Designing a minibinder against an amidohydrolase family protein

The target was an amidohydrolase family protein from the Terrabacteria group, possibly a single domain of it. Its site combined a hydrophobic stretch around Phe98, Ile111, Ala141 and Tyr148 with a lysine-rich region near the C-terminus. The binder was an 84-residue miniprotein. All structures and outcomes here were predicted by computer, and none was measured.

Target sequence: MGIRNIHIHKGPTITPLNRDAFDVADVDDAASCFPELNFIVEHVGLPRLEDFCWIATQEKNVYAGLAVAIALIHDRPRYFAHIISELLYWLDEDRIIFGSDYAIWEPKWIIEKFLEFELPEDIQEETGVTFDLEVKKKILAGNAARLYNIDIEKQKEKLKNCQLSKRIA

Starting binder: GFFFYFFDLFFFDDDDDFFIIVKFSADDFSDESVDFIAKQLRQAADFLDGGSKFTPEELAEFVKENATSDSTIFISPDGIRVDN

Co-folded model of the target and the binder:
């Protein structure tokens, strides 16, 4: 059994050898050729969100990775609202993954802000999408659990007998 | 060089219990990559428990002894488990 979930970085933070090598069009070809694999595109192709959404609409094994993009919730909340509403509109709630990029990890601050976040009313009216707690839980955990075949309740039970359960005094 | 995949999975239930999964794939399992993994585990445990109860050295030893370059690590308030 091999790797089933492929993470691809498509966005301005990648050190380029060739702009074409980071074009989301390559994801379209890969997803079409390997329908048994899932392709998680980190940074959702920013700033080319529309190109990403077009490909993800056509290829159902393409997923949106919110990694670095989620950090925009603090600096550019209306731009984050635009990103999330477009993803919900074109992909729906089942193909968006929270995840964290390795470069920066602030899980408490980001998660609290994500859970509190509400779409501006004008964006909700324009797009018709909802961003309620059920959607947020899918993005935070449920979608990834499904992709990696993780039974959360079973794993919670296993953790009661951990390999490292002692806390340091 | 060194490639790291992290995958955060938050489990939310009625009692505000959280469950974090750190999944990674690395092309090198050096002391430096082990130390980095241990720092991520410490931050996750701090999120769940409101304070870091593990030293960086304890977590690095745990990672070195129980994980590989391709591991999934499960974290709850009760502790940490590796599933290889």
């Amino acid at each position: 059994m091999g790797i089933r979930n492929i993470h691809i970085h498509k966005g301005p933070t990648i050190t380029p050898l060739n702009r074409d090598a980071f074009d989301v069009a390559d994801v379209d070809d890969a997803a079409s050729c390997f329908p048994e694999l899932n392709f998680i595109v980190e940074h959702v192709g920013l700033p080319r969100l529309e190109d990403f959404c077009w490909i993800a609409t056509q290829e159902k094994n393409v997923y949106a990775g919110l990694a670095v993009a989620i950090a925009l919730i603090h600096d550019r909340p209306r731009y984050f609202a635009h990103i999330i509403s477009e993803l919900l509109y074109w992909l729906d709630e089942d193909r968006i993954i929270f995840g964290s990029d390795y470069a920066i990890w602030e899980p408490k601050w980001i998660i609290e802000k994500f859970l509190e976040f509400e779409l501006p009313e004008d964006i909700q009216e324009e797009t018709g999408v909802t961003f309620d707690l059920e959607v947020k839980k899918k993005i935070l955990a449920g979608n990834a659990a499904r992709l990696y075949n993780i039974d959360i309740e079973k794993q919670k039970e296993k953790l009661k007998n951990c390999q490292l359960s002692k806390r340091i005094a | 060089g060194f490639f790291f995949y992290f995958f955060d999975l938050f489990f939310f239930d009625d009692d505000d219990d959280f469950f974090i999964i750190v999944k990674f794939s690395a092309d090198d399992f050096s002391d430096e990559s082990v130390d980095f993994i241990a720092k991520q585990l410490r931050q996750a445990a701090d999120f769940l428990d409101g304070g870091s109860k593990f030293t960086p050295e304890e977590l690095a030893e745990f990672v070195k002894e129980n994980a590989t370059s391709d591991s999934t690590i499960f974290i709850s308030p009760d502790g940490i488990r590796v599933d290889n």

The first step, F54Y/I75V/R81Q, changed the binder's Phe54, which lay against target Leu164 and Arg167, Ile75, which grazed Leu159, and Arg81, which hydrogen-bonded to Gln155 near the like-charged Lys158. The variant ranked about level with the start and was not kept. Gln81 bonded to target Gln163 instead, Tyr54 met Leu164 and Lys166, and Val75 made no steady contact. Relief of charge repulsion may have been offset by lost contacts.

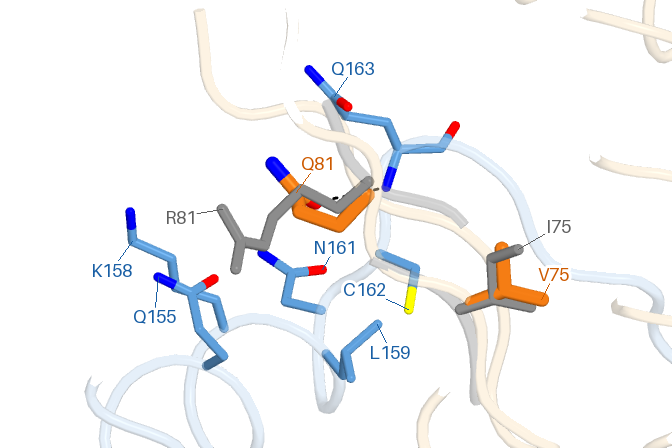
R81Q and I75V near target Gln155, Lys158, Leu159 and Gln163, with old side chains gray, new ones orange and target residues blue. The close-ups each come from a single predicted structure, whose polar contacts are dashed; the discussion ignores those that don't recur across predictions.

Next came F4L/I37S. Binder Phe4 only brushed target Tyr102, and Ile37, in the first helix, had no stable contact. Predicted binding was much weaker, and the complex could not be modelled reliably. Since neither residue contributed much directly, these hydrophobic side chains may have supported the binder's own fold.

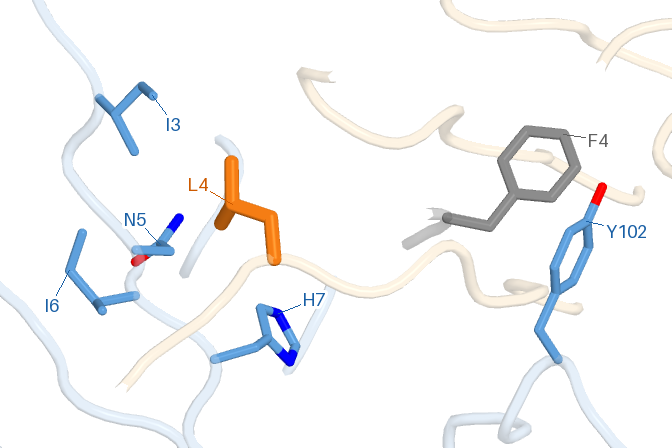
F4L, overlaid on the earlier pose, near target His7 and Tyr102.

Y5H/D8L/F12P/K53E altered three first-strand residues, Tyr5 at the edge of target His7, Asp8 on Trp105 and Phe12 on Lys137, plus loop residue Lys53 on Arg167. The ranking hardly moved, so the start remained the best design so far. His5 settled against target His7, while the other three kept little or no contact, suggesting that their original interactions mattered little in this pose.

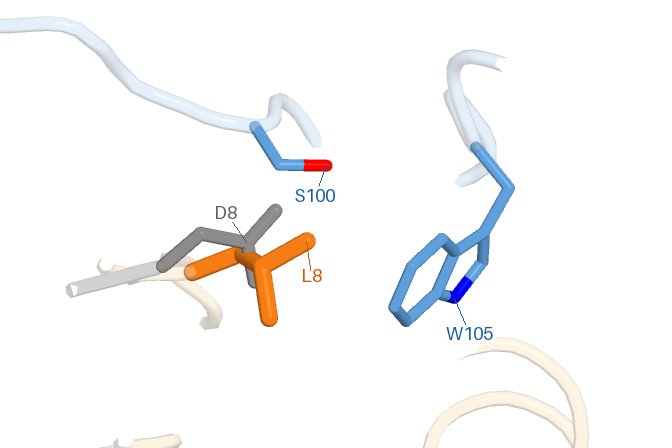
D8L beside target Ser100 and Trp105.

In F7I/N66H/I75V/V82N, binder Phe7 had rested on target Tyr148, Asn66 and Ile75 had skimmed Gln163 and Leu159, and Val82 had made a backbone hydrogen bond to Gln163. Predicted binding was essentially unchanged, and the replacements were dropped. None of the new residues touched the target consistently, so the lost contacts were probably dispensable here.

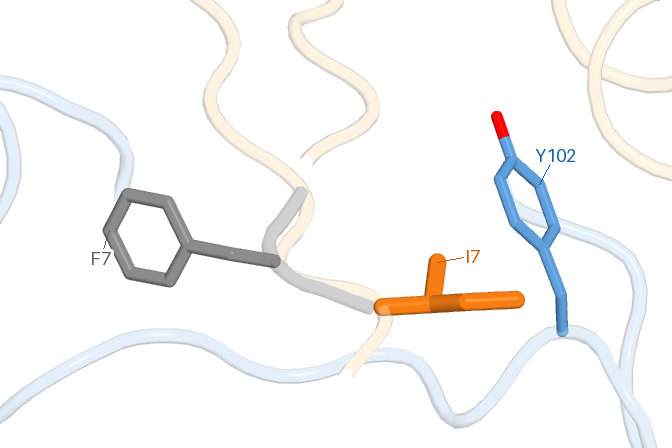
F7I near target Tyr102, with the old binder overlaid on the new pose.

D8Q/F11R/K23D/L59M replaced binder Asp8 on target Trp105, Phe11 against Ile152 and Lys156, Lys23 on Tyr148, and Leu59 at the fringe of Leu164. This design ranked lower and had no dependable pose. An arginine between a hydrophobic residue and a lysine was a plausible liability, as was a short aspartate in place of the lysine lying along the tyrosine ring.

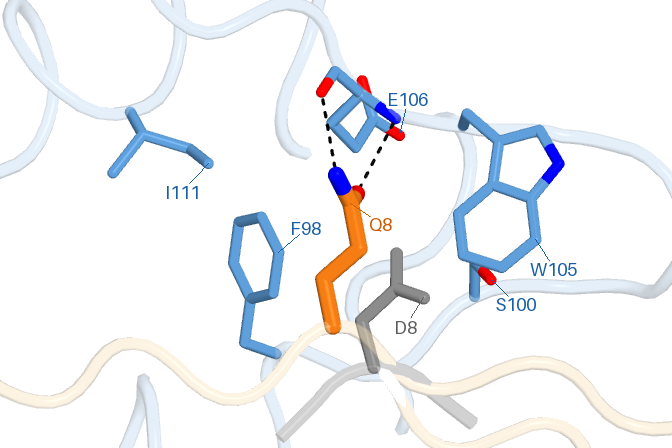
D8Q among target Phe98, Ser100, Trp105 and Glu106.

The following step was F6L/P77L/I80T. Binder Phe6 packed against target Tyr102, Pro77 had no regular partner, and Ile80 paired its backbone with Gln163 and Leu164 while leaning on the latter. The combination was expected to reduce affinity sharply, and the binder's placement became uncertain. Losing an aromatic pairing and hydrophobic cover for Leu164 could each have contributed.

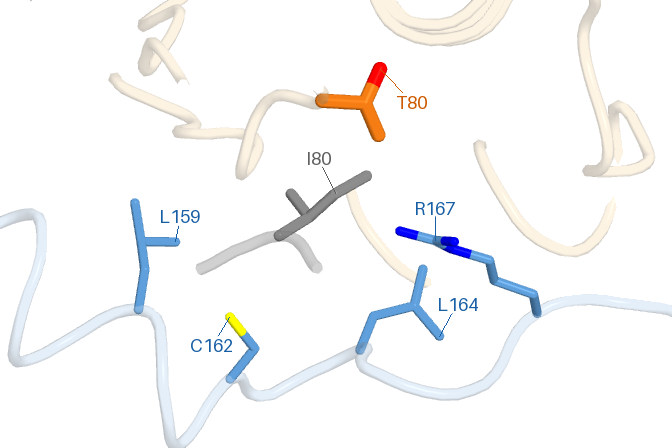
I80T, overlaid on the earlier pose, near target Leu159, Cys162, Leu164 and Arg167.

I21F/P77Y changed Ile21, on the binder's second strand against target Ile150, and the unengaged loop residue Pro77. It ranked higher and became the best design so far. Phe21 kept Ile150 and reached Ala144 and Ala145, whereas Tyr77 only grazed Lys166. The first strand also gained contacts, including Phe10 with target Ile97. Small alanines leave room for a ring to lie across a helix, making Phe21 the likelier contributor, though it was not tested alone.

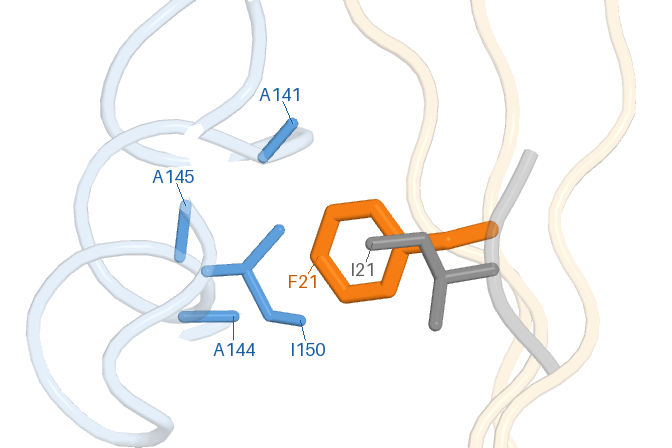
I21F against target Ala141, Ala144, Ala145 and Ile150.

On that background, K53D/D83E replaced binder Lys53, now only loosely near target Lys166 and Arg167, and Asp83, hydrogen-bonded to Gln155. Predicted binding was weaker. Asp53 lay against both basic residues, and Glu83 added a salt bridge to Lys158, but the first strand lost contacts, including Phe11's backbone bond to target Leu140. Peripheral charge pairing apparently did not make up for poorer seating at the centre.

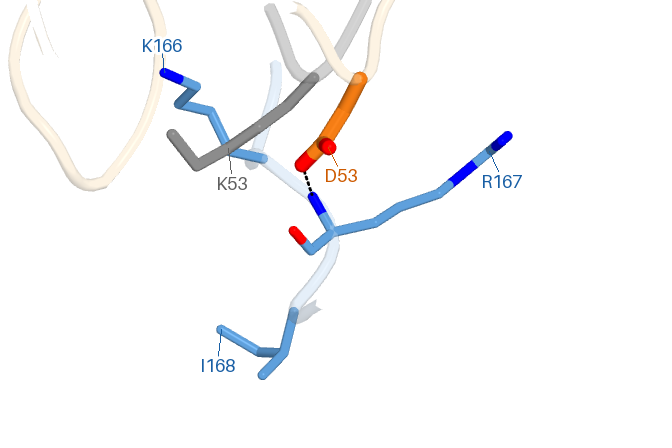
K53D near target Lys166, Arg167 and Ile168, with the old binder overlaid on the new pose.

L9F/K39R involved binder Leu9, which touched target Pro107 and bonded through its backbone to Ser100, and Lys39, which had no lasting contact. The pair ranked below the best design so far. Phe9 met target Ala144, Arg39 stayed unengaged, and Phe11 lost both Ile111 and its bond to Leu140. With these neighbours, the larger ring may have unsettled the strand.

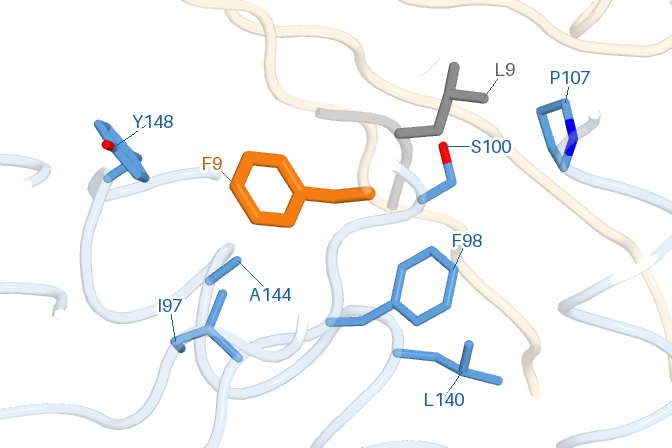
L9F among target Ile97, Phe98, Ser100, Pro107 and Ala144.

F36I/K53E/I80P/V82I changed binder Phe36 on target Tyr102, Lys53 near Lys166 and Arg167, and Ile80 and Val82, whose backbones bonded to Leu164 and Gln163. It ranked far lower, with no trustworthy pose. Proline lacks an amide hydrogen and could have disrupted the fourth strand's pairing, although the loss of the Phe36 ring was another candidate.

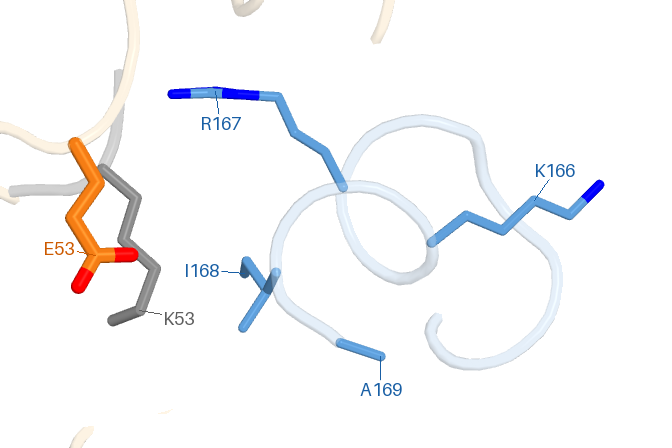
K53E near target Lys166, Arg167 and Ile168.

L9F/F12L/Q40E revisited binder Leu9, by target Ser100 and Pro107, together with Phe12, then on Ala141 and Ile152, and helix residue Gln40, on Ala103. Predicted binding was much stronger, and this became the best design so far. The pose shifted, placing Phe9 among target Ile97, Phe98, Gly99, Ala141 and Ala144. Leu12 moved to Leu115 and Lys137, Glu40 met Tyr102, and binder Phe7 reached target His7, Glu42 and Gly99. Since L9F had fared poorly with K39R, its value seemed to depend on context; perhaps the smaller residue at 12 let the strand slide until the ring fitted.

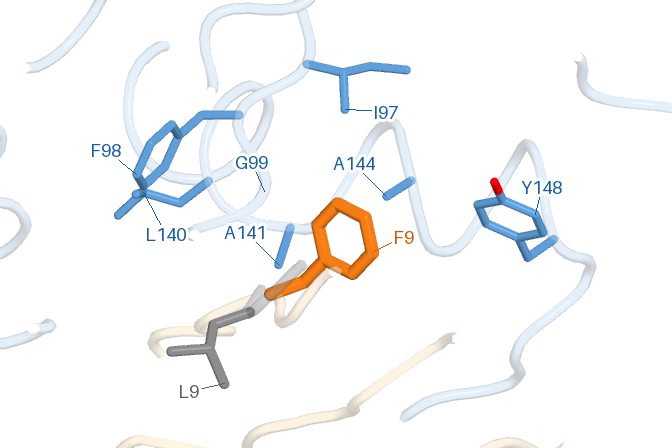
L9F among target Ile97, Phe98, Gly99, Ala141 and Ala144.

Then came K23A/D49Q/S76N. Binder Lys23 lay along target Tyr148, Asp49 had no steady partner, and Ser76 just reached Leu159. The ranking fell steeply, and no convincing complex emerged. Alanine could not have covered the tyrosine as lysine's long chain did, the most evident loss among the three.

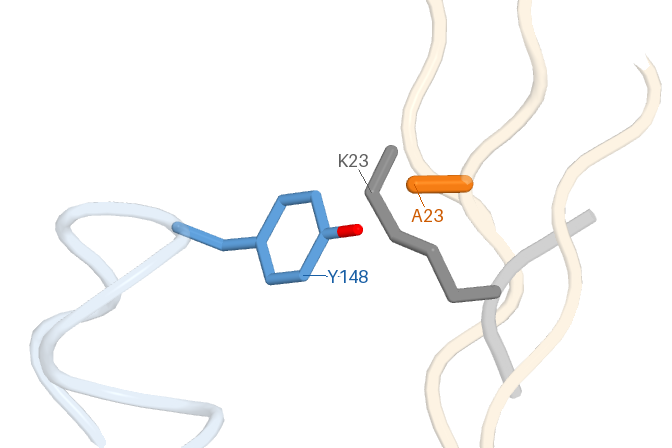
K23A beside target Tyr148.

F7R/D8L/K23F/S76W replaced binder Phe7 against target His7, Glu42 and Gly99, Asp8 with its backbone bond to Ser100, Lys23 on Tyr148, and Ser76 near Leu159. These replacements were expected to reduce affinity greatly, and the pose was unresolved. Lys23 had again been changed, but crowding by arginine or tryptophan could equally have been responsible.

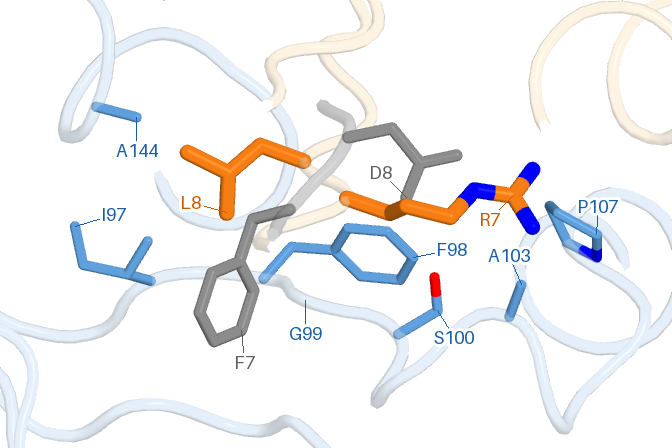
F7R and D8L near target Ile97, Phe98, Gly99 and Ser100.

L12I/D13E made two conservative changes, at binder Leu12, against target Leu115 and Lys137, and Asp13, salt-bridged to Lys156. Predicted binding was far weaker. The pose shifted, with Ile12 on Ala141 and Ile152, where Phe12 had once sat, and Glu13 paired with Lys137. Binder Phe7 left its partners, and Asp8 approached the like-charged target Glu42. The strand seemed to have slipped back toward its earlier arrangement.

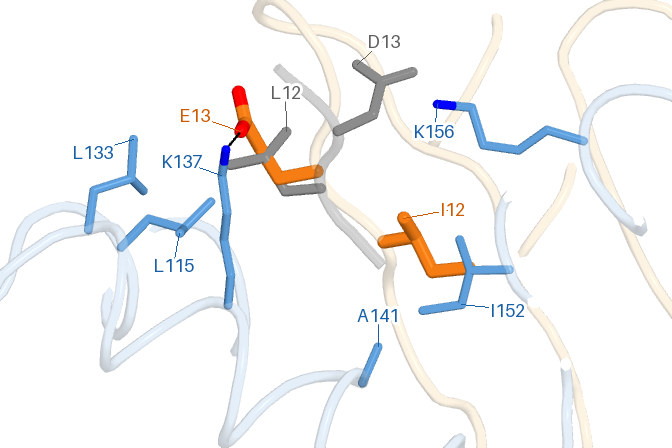
L12I and D13E among target Leu115, Lys137, Ala141, Ile152 and Lys156.

In F9V/K23R/D78E/G79L, binder Phe9 had filled the hollow around target Phe98 and Ala144, Lys23 had covered Tyr148, and Asp78 and, marginally, Gly79 had touched Leu159. The design ranked much lower and could not be placed with confidence. Valine probably left the hollow underfilled, and replacing glycine may also have strained the turn into the fourth strand.

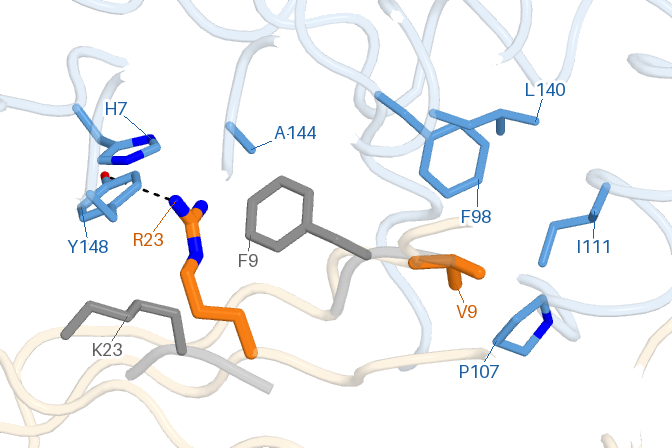
F9V and K23R near target Phe98, Leu140, Ala144 and Tyr148.

D8H/L12I changed binder Asp8, backbone-bonded to target Ser100, and Leu12, on Leu115 and Lys137. The pair was expected to reduce affinity. His8 still bonded to Ser100 and Ile12 kept the same partners, but Phe9 lost target Gly99 and Asp14 lost its salt bridge to Lys137. Both variants carrying L12I had ranked lower, hinting that a beta-branched side chain fitted less well here.

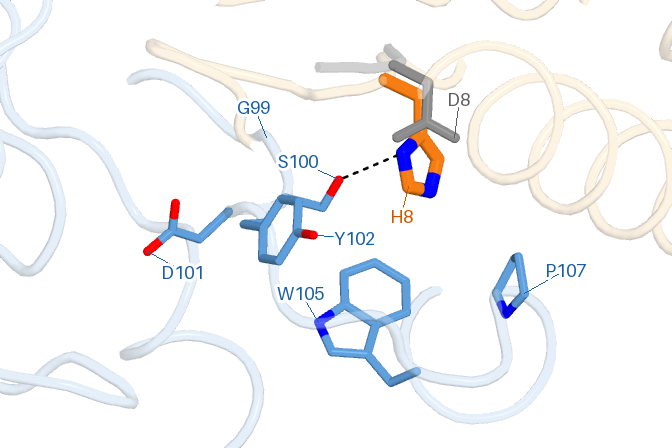
D8H near target Gly99, Ser100, Asp101 and Tyr102.

F7H/K53D replaced binder Phe7, against target His7, Glu42 and Gly99, and Lys53, by now without a stable contact. It ranked about the same and was not adopted. The new histidine hydrogen-bonded to target His7 and Glu42, while Asp53 brushed Arg167. Those polar gains may have been cancelled as binder Asp8 lost its backbone bond to Ser100 and Phe9 lost Phe98 and Gly99.

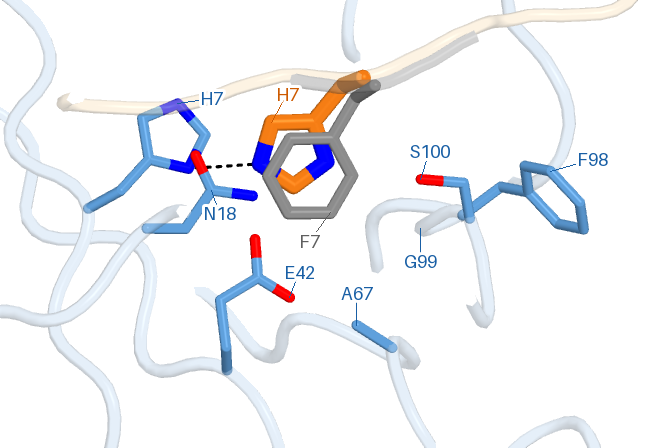
F7H beside target His7, Glu42, Phe98 and Gly99.

F7H/F19L/F54Y/E58I changed the same Phe7, along with binder Phe19 on target Ile152, Gln155, Lys156 and Leu159, Phe54 on Lys166, and the unengaged Glu58. It ranked higher and was kept. Binder His7 hydrogen-bonded to target His7, Leu19 retained all its partners but Ile152, Tyr54 made no steady contact, and Ile58 grazed Ile168. Binder Phe9 gained target Tyr148 while losing Gly99. Slightly different seating may have helped, but the contacts did not clearly explain the gain.

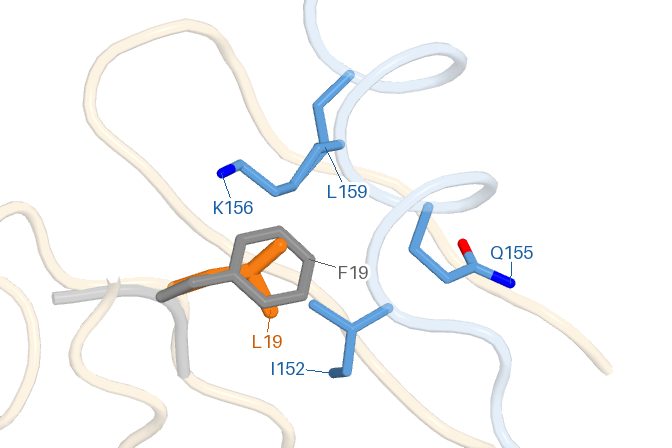
F19L beside target Ile152, Gln155, Lys156 and Leu159.

That design was the best overall, carrying F7H/L9F/F12L/F19L/I21F/Q40E/F54Y/E58I/P77Y. It ranked far above the start, and its interface was predicted with confidence.

Final binder: GFFFYFHDFFFLDDDDDFLIFVKFSADDFSDESVDFIAKELRQAADFLDGGSKYTPEILAEFVKENATSDSTIFISYDGIRVDN

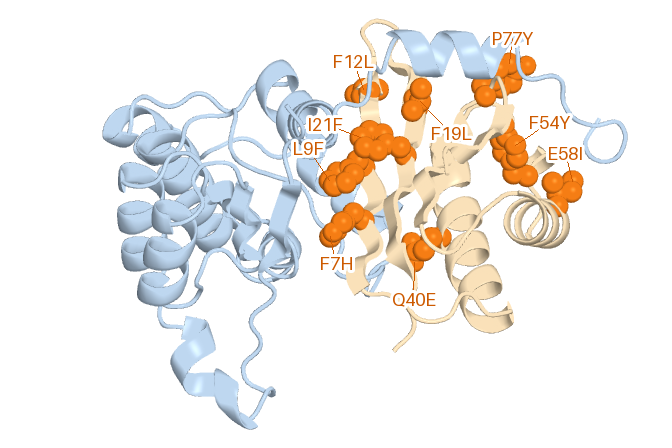
The final complex, with the target pale blue, the binder pale orange and side chains that differ from the start as orange spheres.

The predictions favored a binder whose first two strands covered the target's hydrophobic surface. Aromatic rings suited binder position 9, by target Ile97, Phe98 and Ala144, and position 21, over Ala144, Ala145 and Ile150. Phe10 and Phe11 extended that cover, flanked by Phe6 and Phe36 on target Tyr102 and Phe47 on Pro107 and Ile111. Leucine was favored at 12, in combination with Phe9, and served at 19. Around this core, histidine at 7 offered a hydrogen bond, Asp13 and Asp14 paired with target Lys156 and Lys137, and Lys23 lay on Tyr148.

The predictions argued against shrinking Phe9, putting isoleucine at 12, or replacing Lys23, Ile80 or the aromatics at 4, 6, 11 and 36, though each was tested only alongside other replacements. Acidic residues at 53, facing the target's basic tail, brought no evident benefit. Overall, well-seated hydrophobic strands appeared to count for more than added charge pairs at the rim.